Scientist: The surface this nanobody covers is a mostly helical patch, rich in arginine, on a LuxR family transcriptional regulator from the Terrabacteria group.

The target sequence is: MGAAGFEAVAAASPATPTAPEPSLRDTLEARCAEVSAARSLSPREAEVLVYLARGFTPAYIAKSLVLSISTVRTHVRNIYRKLNVNKREELLHLIDEE

The starting nanobody is: QVQLVESGGGLVQPGGSLRLSCAASGFTSDDADMAWFRQAPGKEREGVSWLNLLDGSTTYVDSVKDRFTISRHNANNTVYLQMNMLKPEDTAIYYCAAEAIVDVGDDFILVIYWGQGTQVTVSS

This is the structural model for those sequences.
Amino acid sequence: MGAAGFEAVAAASPATPTAPEPSLRDTLEARCAEVSAARSLSPREAEVLVYLARGFTPAYIAKSLVLSISTVRTHVRNIYRKLNVNKREELLHLIDEE
Amino acid sequence: QVQLVESGGGLVQPGGSLRLSCAASGFTSDDADMAWFRQAPGKEREGVSWLNLLDGSTTYVDSVKDRFTISRHNANNTVYLQMNMLKPEDTAIYYCAAEAIVDVGDDFILVIYWGQGTQVTVSS
């Protein structure tokens, strides 16, 4: 079983493409996903969390997700409750931890 | 201006039931949660149940799920907590609360309004 079984591997090995480094926004979204899983946020709450972490206003979130402002406030309250925070600064601090 | 007044506490035997009431006034938010919290001796105050005023959805902590029911009277601003199958570990001061998100500039702030509390004691 000689040389034929071994040589094609070495000669044919292509360079492995290097994946691009994640952007700061991609890193934030990954952190939000970790927090959402750890604190059992609903899928909609997890979406809203990303908007909150990016600094968007209630009106922008409502328009972007096609929700009423009252529905957005309900999600924000549930998020704050589950994360044990009372305002965006505390939420950002929690997301930035570890 | 917001006032929350609890009633219905008392002494009950294990396995028994009580119904707590919370009369709310001066409250103008239509998307807040009305909630029940409790504080057992030597423990921190903990949330028990929430009812969203906008859509009527309810949430419970695991320790009371299927035993406690939060509800609302449609004709007035009264919220109830029906407590069934009571256990000694349910002994606590129960507080009515209203949790609202208030917009302050571009931020969202959680504000909590508290009632004075009503004692529930479960003992043989």

How do they meet?

Colleague: All structures and binding outcomes here are predictions, not measurements. Numbering runs sequentially along each chain, without an antibody scheme. The binder's CDR1 aspartates face target R73, R77 and R81, while CDR3 lays hydrophobic side chains around target V76 and Y80.

Scientist: What does the first trial, D31Y in CDR1, do?

Colleague: Computed binding goes down sharply. Binder D31 forms a salt bridge with target R73 and hydrogen bonds to S70 and, through backbone, to R77. Tyrosine still rests against S70 and R73 but loses those polar links, which probably explains the drop.

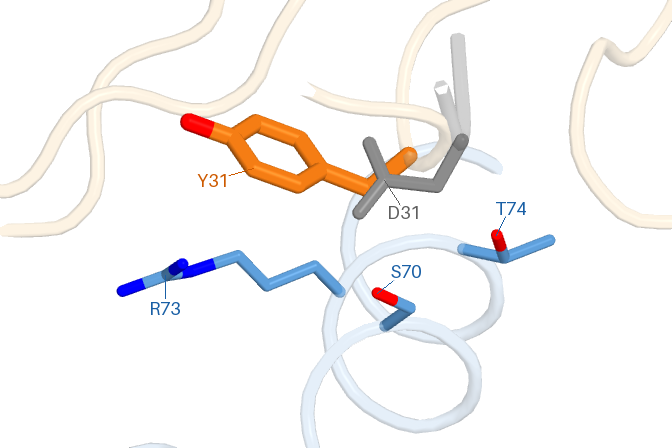
D31Y beside target S70, R73 and T74, with the old side chain gray, the new one orange and target residues blue. In every panel, a dashed line is a polar contact in that particular model; the text counts only contacts that most of the models share.

Scientist: What about A32D in CDR1 with L110P in CDR3?

Colleague: Computed binding goes far down, and no reliable pose emerges. Binder A32 only grazes target R77, whereas L110 lies against R77, Y80 and N86 and pairs its backbone with N86. Proline lacks an amide hydrogen and could break that pairing, though this trial cannot separate the swaps.

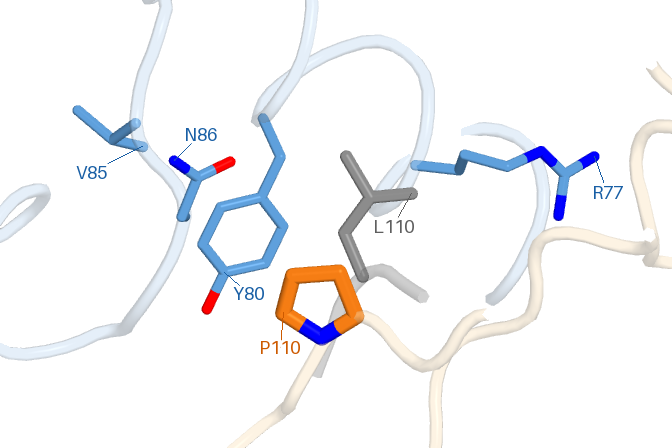
L110P with target R77, Y80 and N86.

Scientist: And N52E in CDR2 together with F108Y in CDR3?

Colleague: Down goes computed binding, by a large margin. The binder's new E52 gains a salt bridge to target R81, but Y108 gives up phenylalanine's packing on target L52, V76 and Y80, touching T57 and P58 instead. A hydroxyl may suit that greasy spot poorly, although either swap could be responsible.

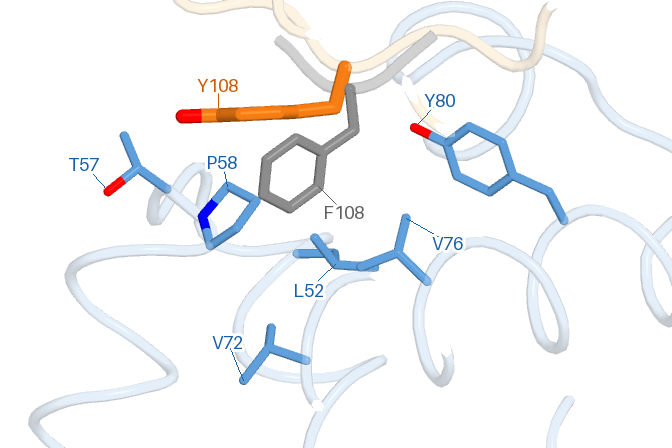
F108Y among target L52, T57, P58, V76 and Y80.

Scientist: How does D31E fare alongside D106G in CDR3?

Colleague: Computed binding plainly goes down. Binder E31 retains the salt bridge to target R73 but loses the hydrogen bonds, and binder D103 loses its own bridge to R73. Glycine removes only faint contact with target T57 and R88, but may loosen the loop. Keeping the charge at 31 is not enough in this pair.

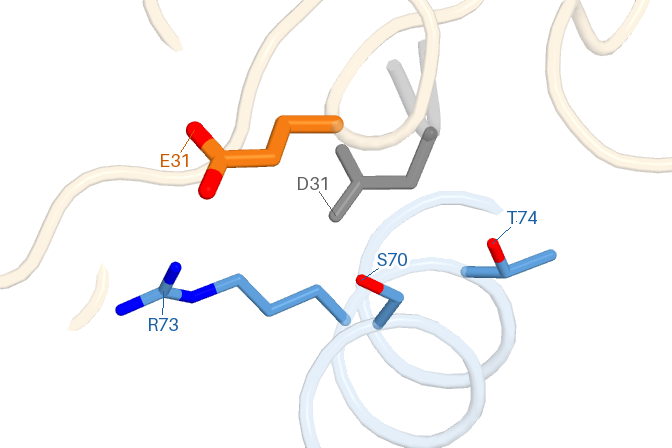
D31E near target S70, R73 and T74.

Scientist: What happens with A32V?

Colleague: Computed binding stays about level. Valine, like alanine, merely brushes target R77, so its extra bulk seems to find little use. The starting design remains the running best.

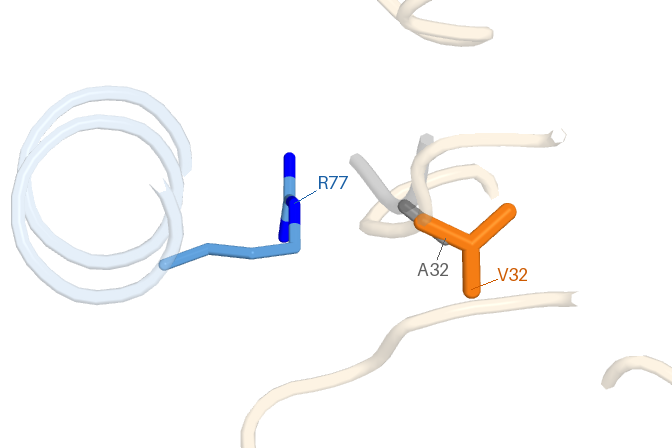
A32V next to target R77.

Scientist: And D30A in CDR1 with I101L in CDR3?

Colleague: That sends computed binding clearly down. Leucine keeps isoleucine's contacts with target R73, V76, R77 and Y80, and adds a backbone hydrogen bond to R73. However, target S70 loses its contacts with binder D31 and L54, plus a faint one with position 30. Either swap might unsettle that edge.

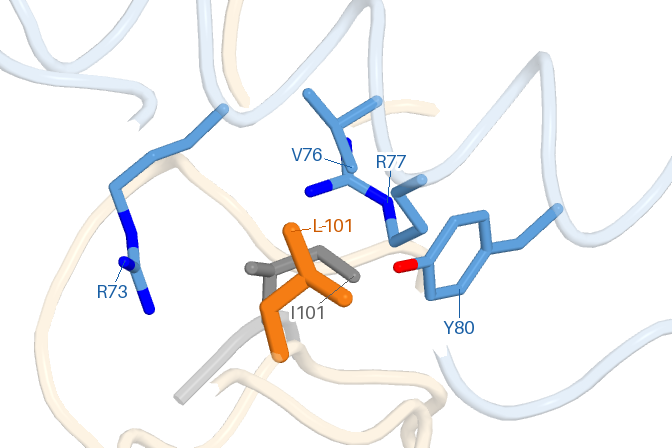
I101L against target R73, V76, R77 and Y80.

Scientist: What comes of I101W with F108H, both in CDR3?

Colleague: Computed binding goes down steeply, with no dependable pose. Both original side chains lie against target V76 and Y80. Tryptophan may crowd that space, and histidine is more polar than the ring it replaces.

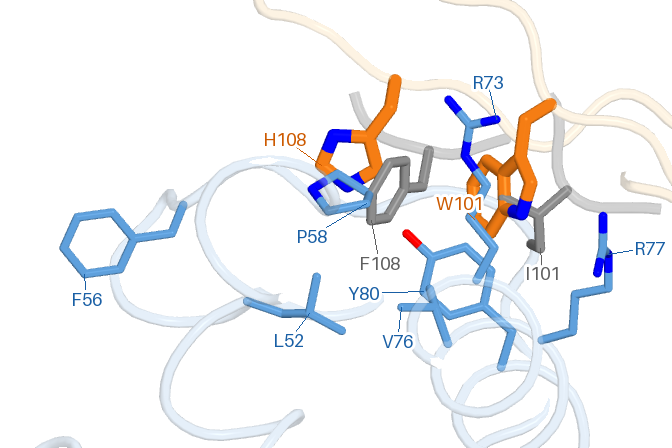
F108H and I101W with target L52, P58, R73, V76, R77 and Y80.

Scientist: What does A32D do alone?

Colleague: It leaves computed binding essentially unchanged and is not kept. Aspartate only skims target R77, forming no salt bridge. That points to L110P as the likely trouble in their earlier pairing.

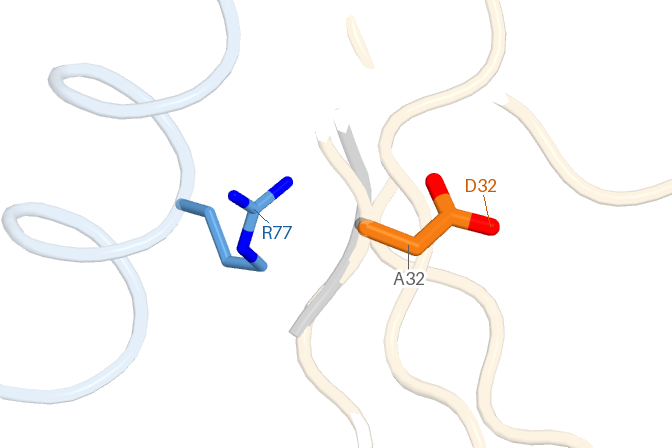
A32D next to target R77.

Scientist: How about A100E and I101N in CDR3?

Colleague: Computed binding goes a long way down, and the pose is uncertain. Binder A100 hardly meets target R77, but I101 covers V76, Y80 and the neighboring arginines. Asparagine would be a poor substitute for that nonpolar surface, though the glutamate may contribute.

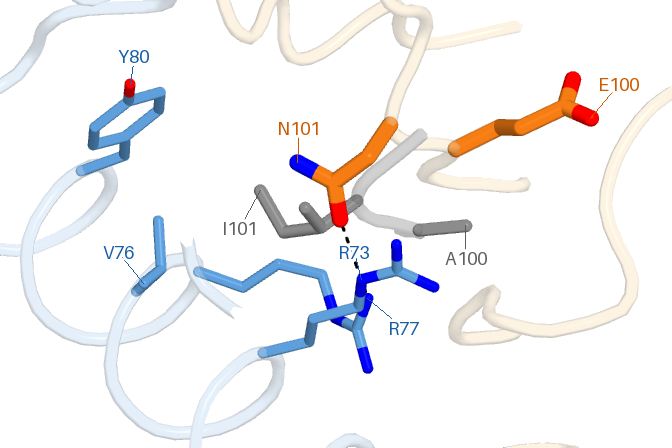
I101N and A100E near target R73, V76, R77 and Y80.

Scientist: And D103E in CDR3 combined with L110P?

Colleague: There is a large move down in computed binding, with no trustworthy pose. Binder D103's salt bridge to target R73 is at stake, but proline at 110 recurs, again suggesting that the backbone pairing with target N86 matters.

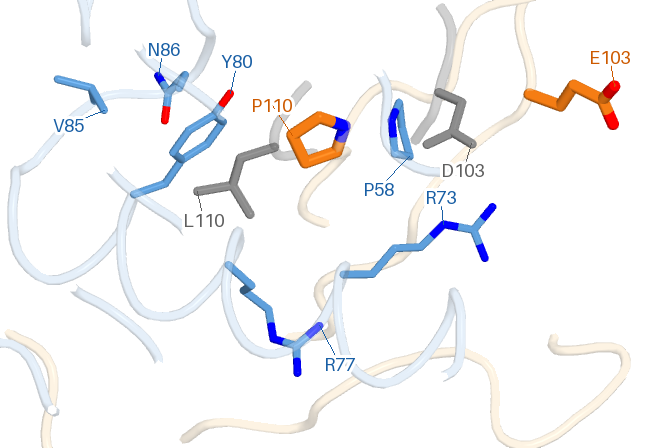
L110P and D103E, laid onto the earlier design's pose, with target P58, R73, Y80 and N86.

Scientist: What if the swap is L110F?

Colleague: Computed binding holds roughly steady. Phenylalanine preserves the packing on target R77, Y80 and N86 and the backbone bond to N86. The position apparently has room for a ring, but the running best keeps leucine.

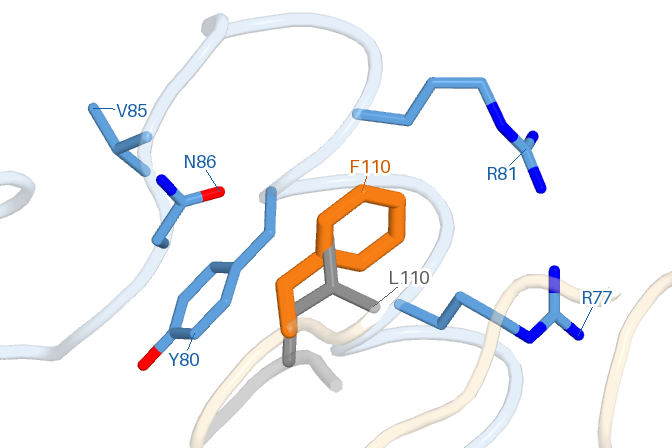
L110F beside target R77, Y80 and N86.

Scientist: What about D103E with F108I?

Colleague: Computed binding goes up clearly, and both swaps enter the running best. Binder E103 rests on target P58 instead of bridging to R73. I108 sheds packing on target L52, V76 and Y80, keeps P58 and the backbone hydrogen bond to Y80, and gains packing and backbone pairing with R88. That closer fit may outweigh binder D107 now sitting near the like-charged target E89, but neither swap can take sole credit.

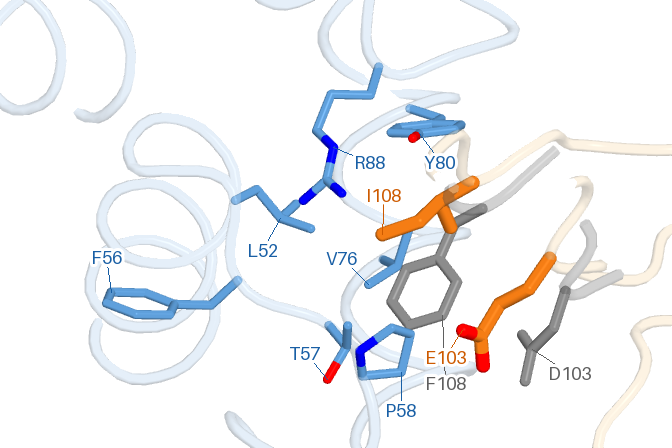
F108I and D103E with target L52, P58, V76, Y80 and R88.

Scientist: From there, what do N52D and I108F give?

Colleague: They take computed binding sharply down. Binder N52 hydrogen bonds to target T74 in the running best, and aspartate loses that bond. Phenylalanine at 108 loses the packing and backbone pairing with target R88. Both losses plausibly matter.

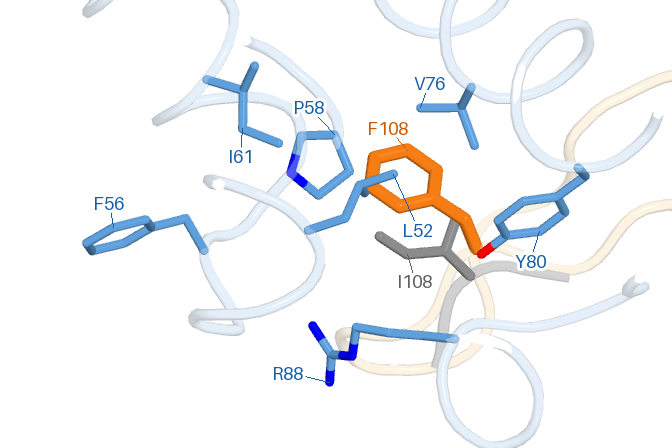
I108F among target P58, Y80 and R88.

Scientist: And E99L with V104E, both in CDR3?

Colleague: Computed binding plainly goes up, so both are carried forward. Binder E99 by now only grazes target R77 and R81, and leucine just brushes R77. Position 104 has no stable contact before or after, and binder D33 loses its salt bridge to R81. The contacts do not explain this gain.

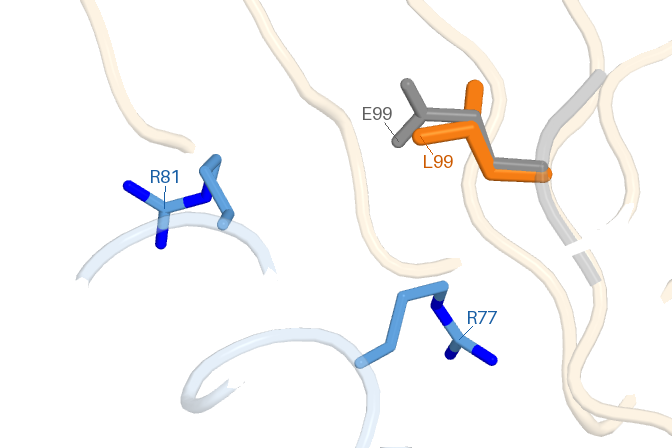
E99L near target R77 and R81.

Scientist: How does D31I with L99E turn out?

Colleague: Computed binding goes down heavily, and the pose shifts. Binder E99 forms salt bridges with target R77 and R81 and touches F6, but I31 keeps none of aspartate's links to S70, R73 and R77. As with tyrosine, losing that polar anchor is a likely cause, which new salt bridges do not offset.

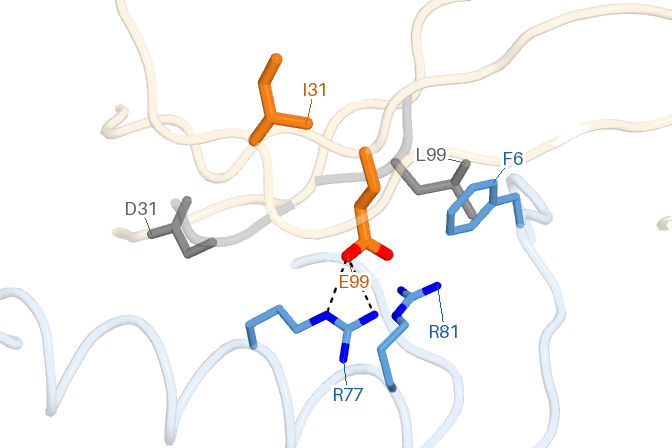
D31I and L99E, with the old binder laid onto the new pose, near target F6, R77 and R81.

Scientist: What about L99F and I101T?

Colleague: Computed binding again goes far down. Binder F99 scarcely reaches target R77, much like leucine. T101 keeps R77 but loses R73, V76 and Y80, and binder I108's backbone pairing with R88 disappears. Threonine is probably too small and polar here, although it is not tried alone.

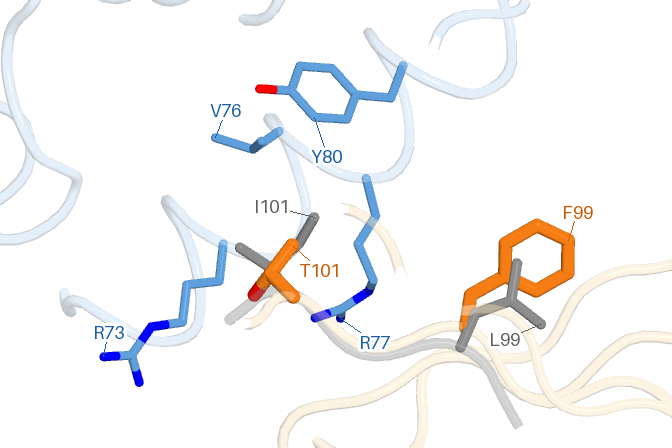
I101T and L99F with target R73, V76, R77 and Y80.

Scientist: And D33G in CDR1?

Colleague: Up goes computed binding, by a clear margin, and glycine joins the running best. Aspartate's packing and salt bridge with target R77 vanish, but binder A32 gains a backbone hydrogen bond to R77, while binder N52 hydrogen bonds to it and settles against T74. Removing the side chain seems to let its neighbors approach.

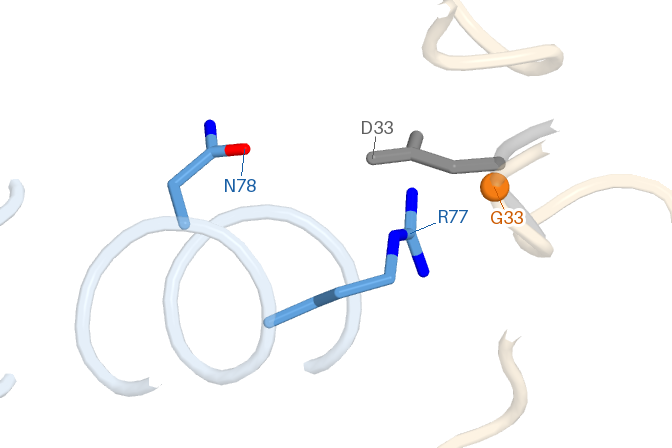
D33G beside target R77 and N78.

Scientist: What do G33W and I101Q do together?

Colleague: Computed binding goes down greatly, leaving no credible pose. Tryptophan may fill the space glycine opens beside target R77, while glutamine puts a polar group against V76 and Y80. Either could be disruptive.

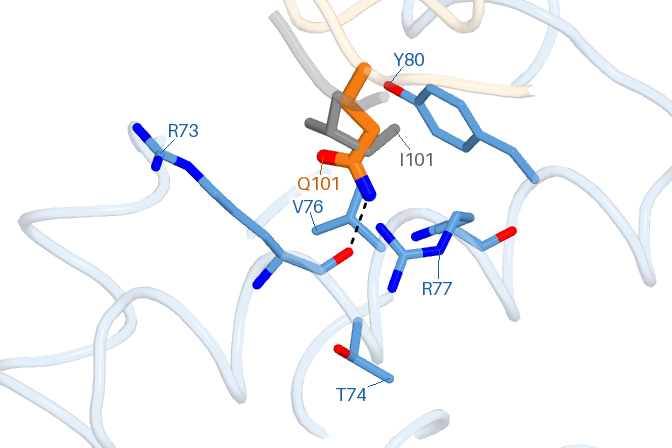
I101Q with target R73, V76, R77 and Y80.

Scientist: And A32L with D107N in CDR3?

Colleague: Computed binding goes steeply down, and the pose becomes unreliable. Leucine could disturb binder A32's backbone bond to target R77, since the earlier tolerance at 32 predates that bond. Asparagine would remove the charge repulsion with target E89, but may alter binder D107's hydrogen bond to the R88 backbone. The cause is unresolved.

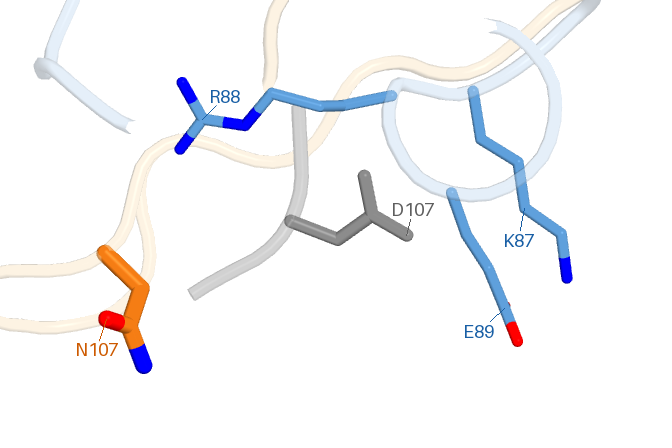
D107N, laid onto the earlier design's pose, with target K87, R88 and E89.

Scientist: Which design is best overall?

Colleague: The one carrying D33G, E99L, D103E, V104E and F108I. Its computed binding is far above the start's, and its modelled interface is confident.

Its sequence is: QVQLVESGGGLVQPGGSLRLSCAASGFTSDDAGMAWFRQAPGKEREGVSWLNLLDGSTTYVDSVKDRFTISRHNANNTVYLQMNMLKPEDTAIYYCAALAIVEEGDDIILVIYWGQGTQVTVSS

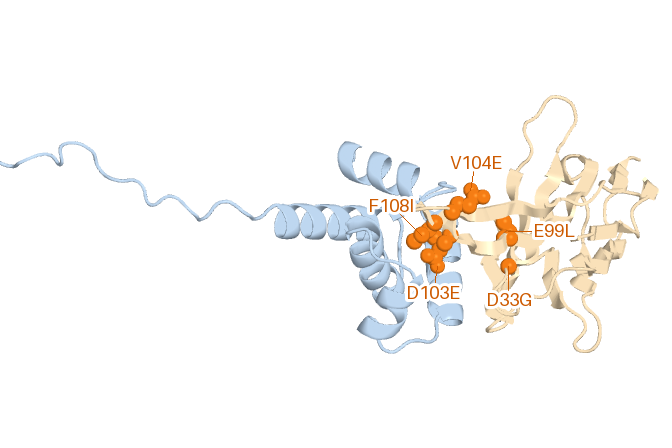
The whole final complex, with the target pale blue, the binder pale orange and side chains that differ from the start as orange spheres.

Scientist: So what does this target want from a binder?

Colleague: The predictions favor aspartate at binder position 31, linking target S70, R73 and R77, and glycine at 33, leaving room for binder A32 and N52 to hydrogen bond with R77. They favor isoleucine at 101 over target V76 and Y80. Further along CDR3, they favor D107 and I108 against target R88, with leucine or phenylalanine at 110 and its backbone paired with N86. I108 arrives with E103, and L99 with E104, so their separate contributions are unknown.

The predictions argue against replacing D31 and against proline at 110. Polar or very bulky residues at 101 and acids at 52 also fare poorly, though only in paired swaps. Despite all the target's arginines, an extra salt bridge does not guarantee better computed binding; close packing and backbone hydrogen bonds appear to be better guides.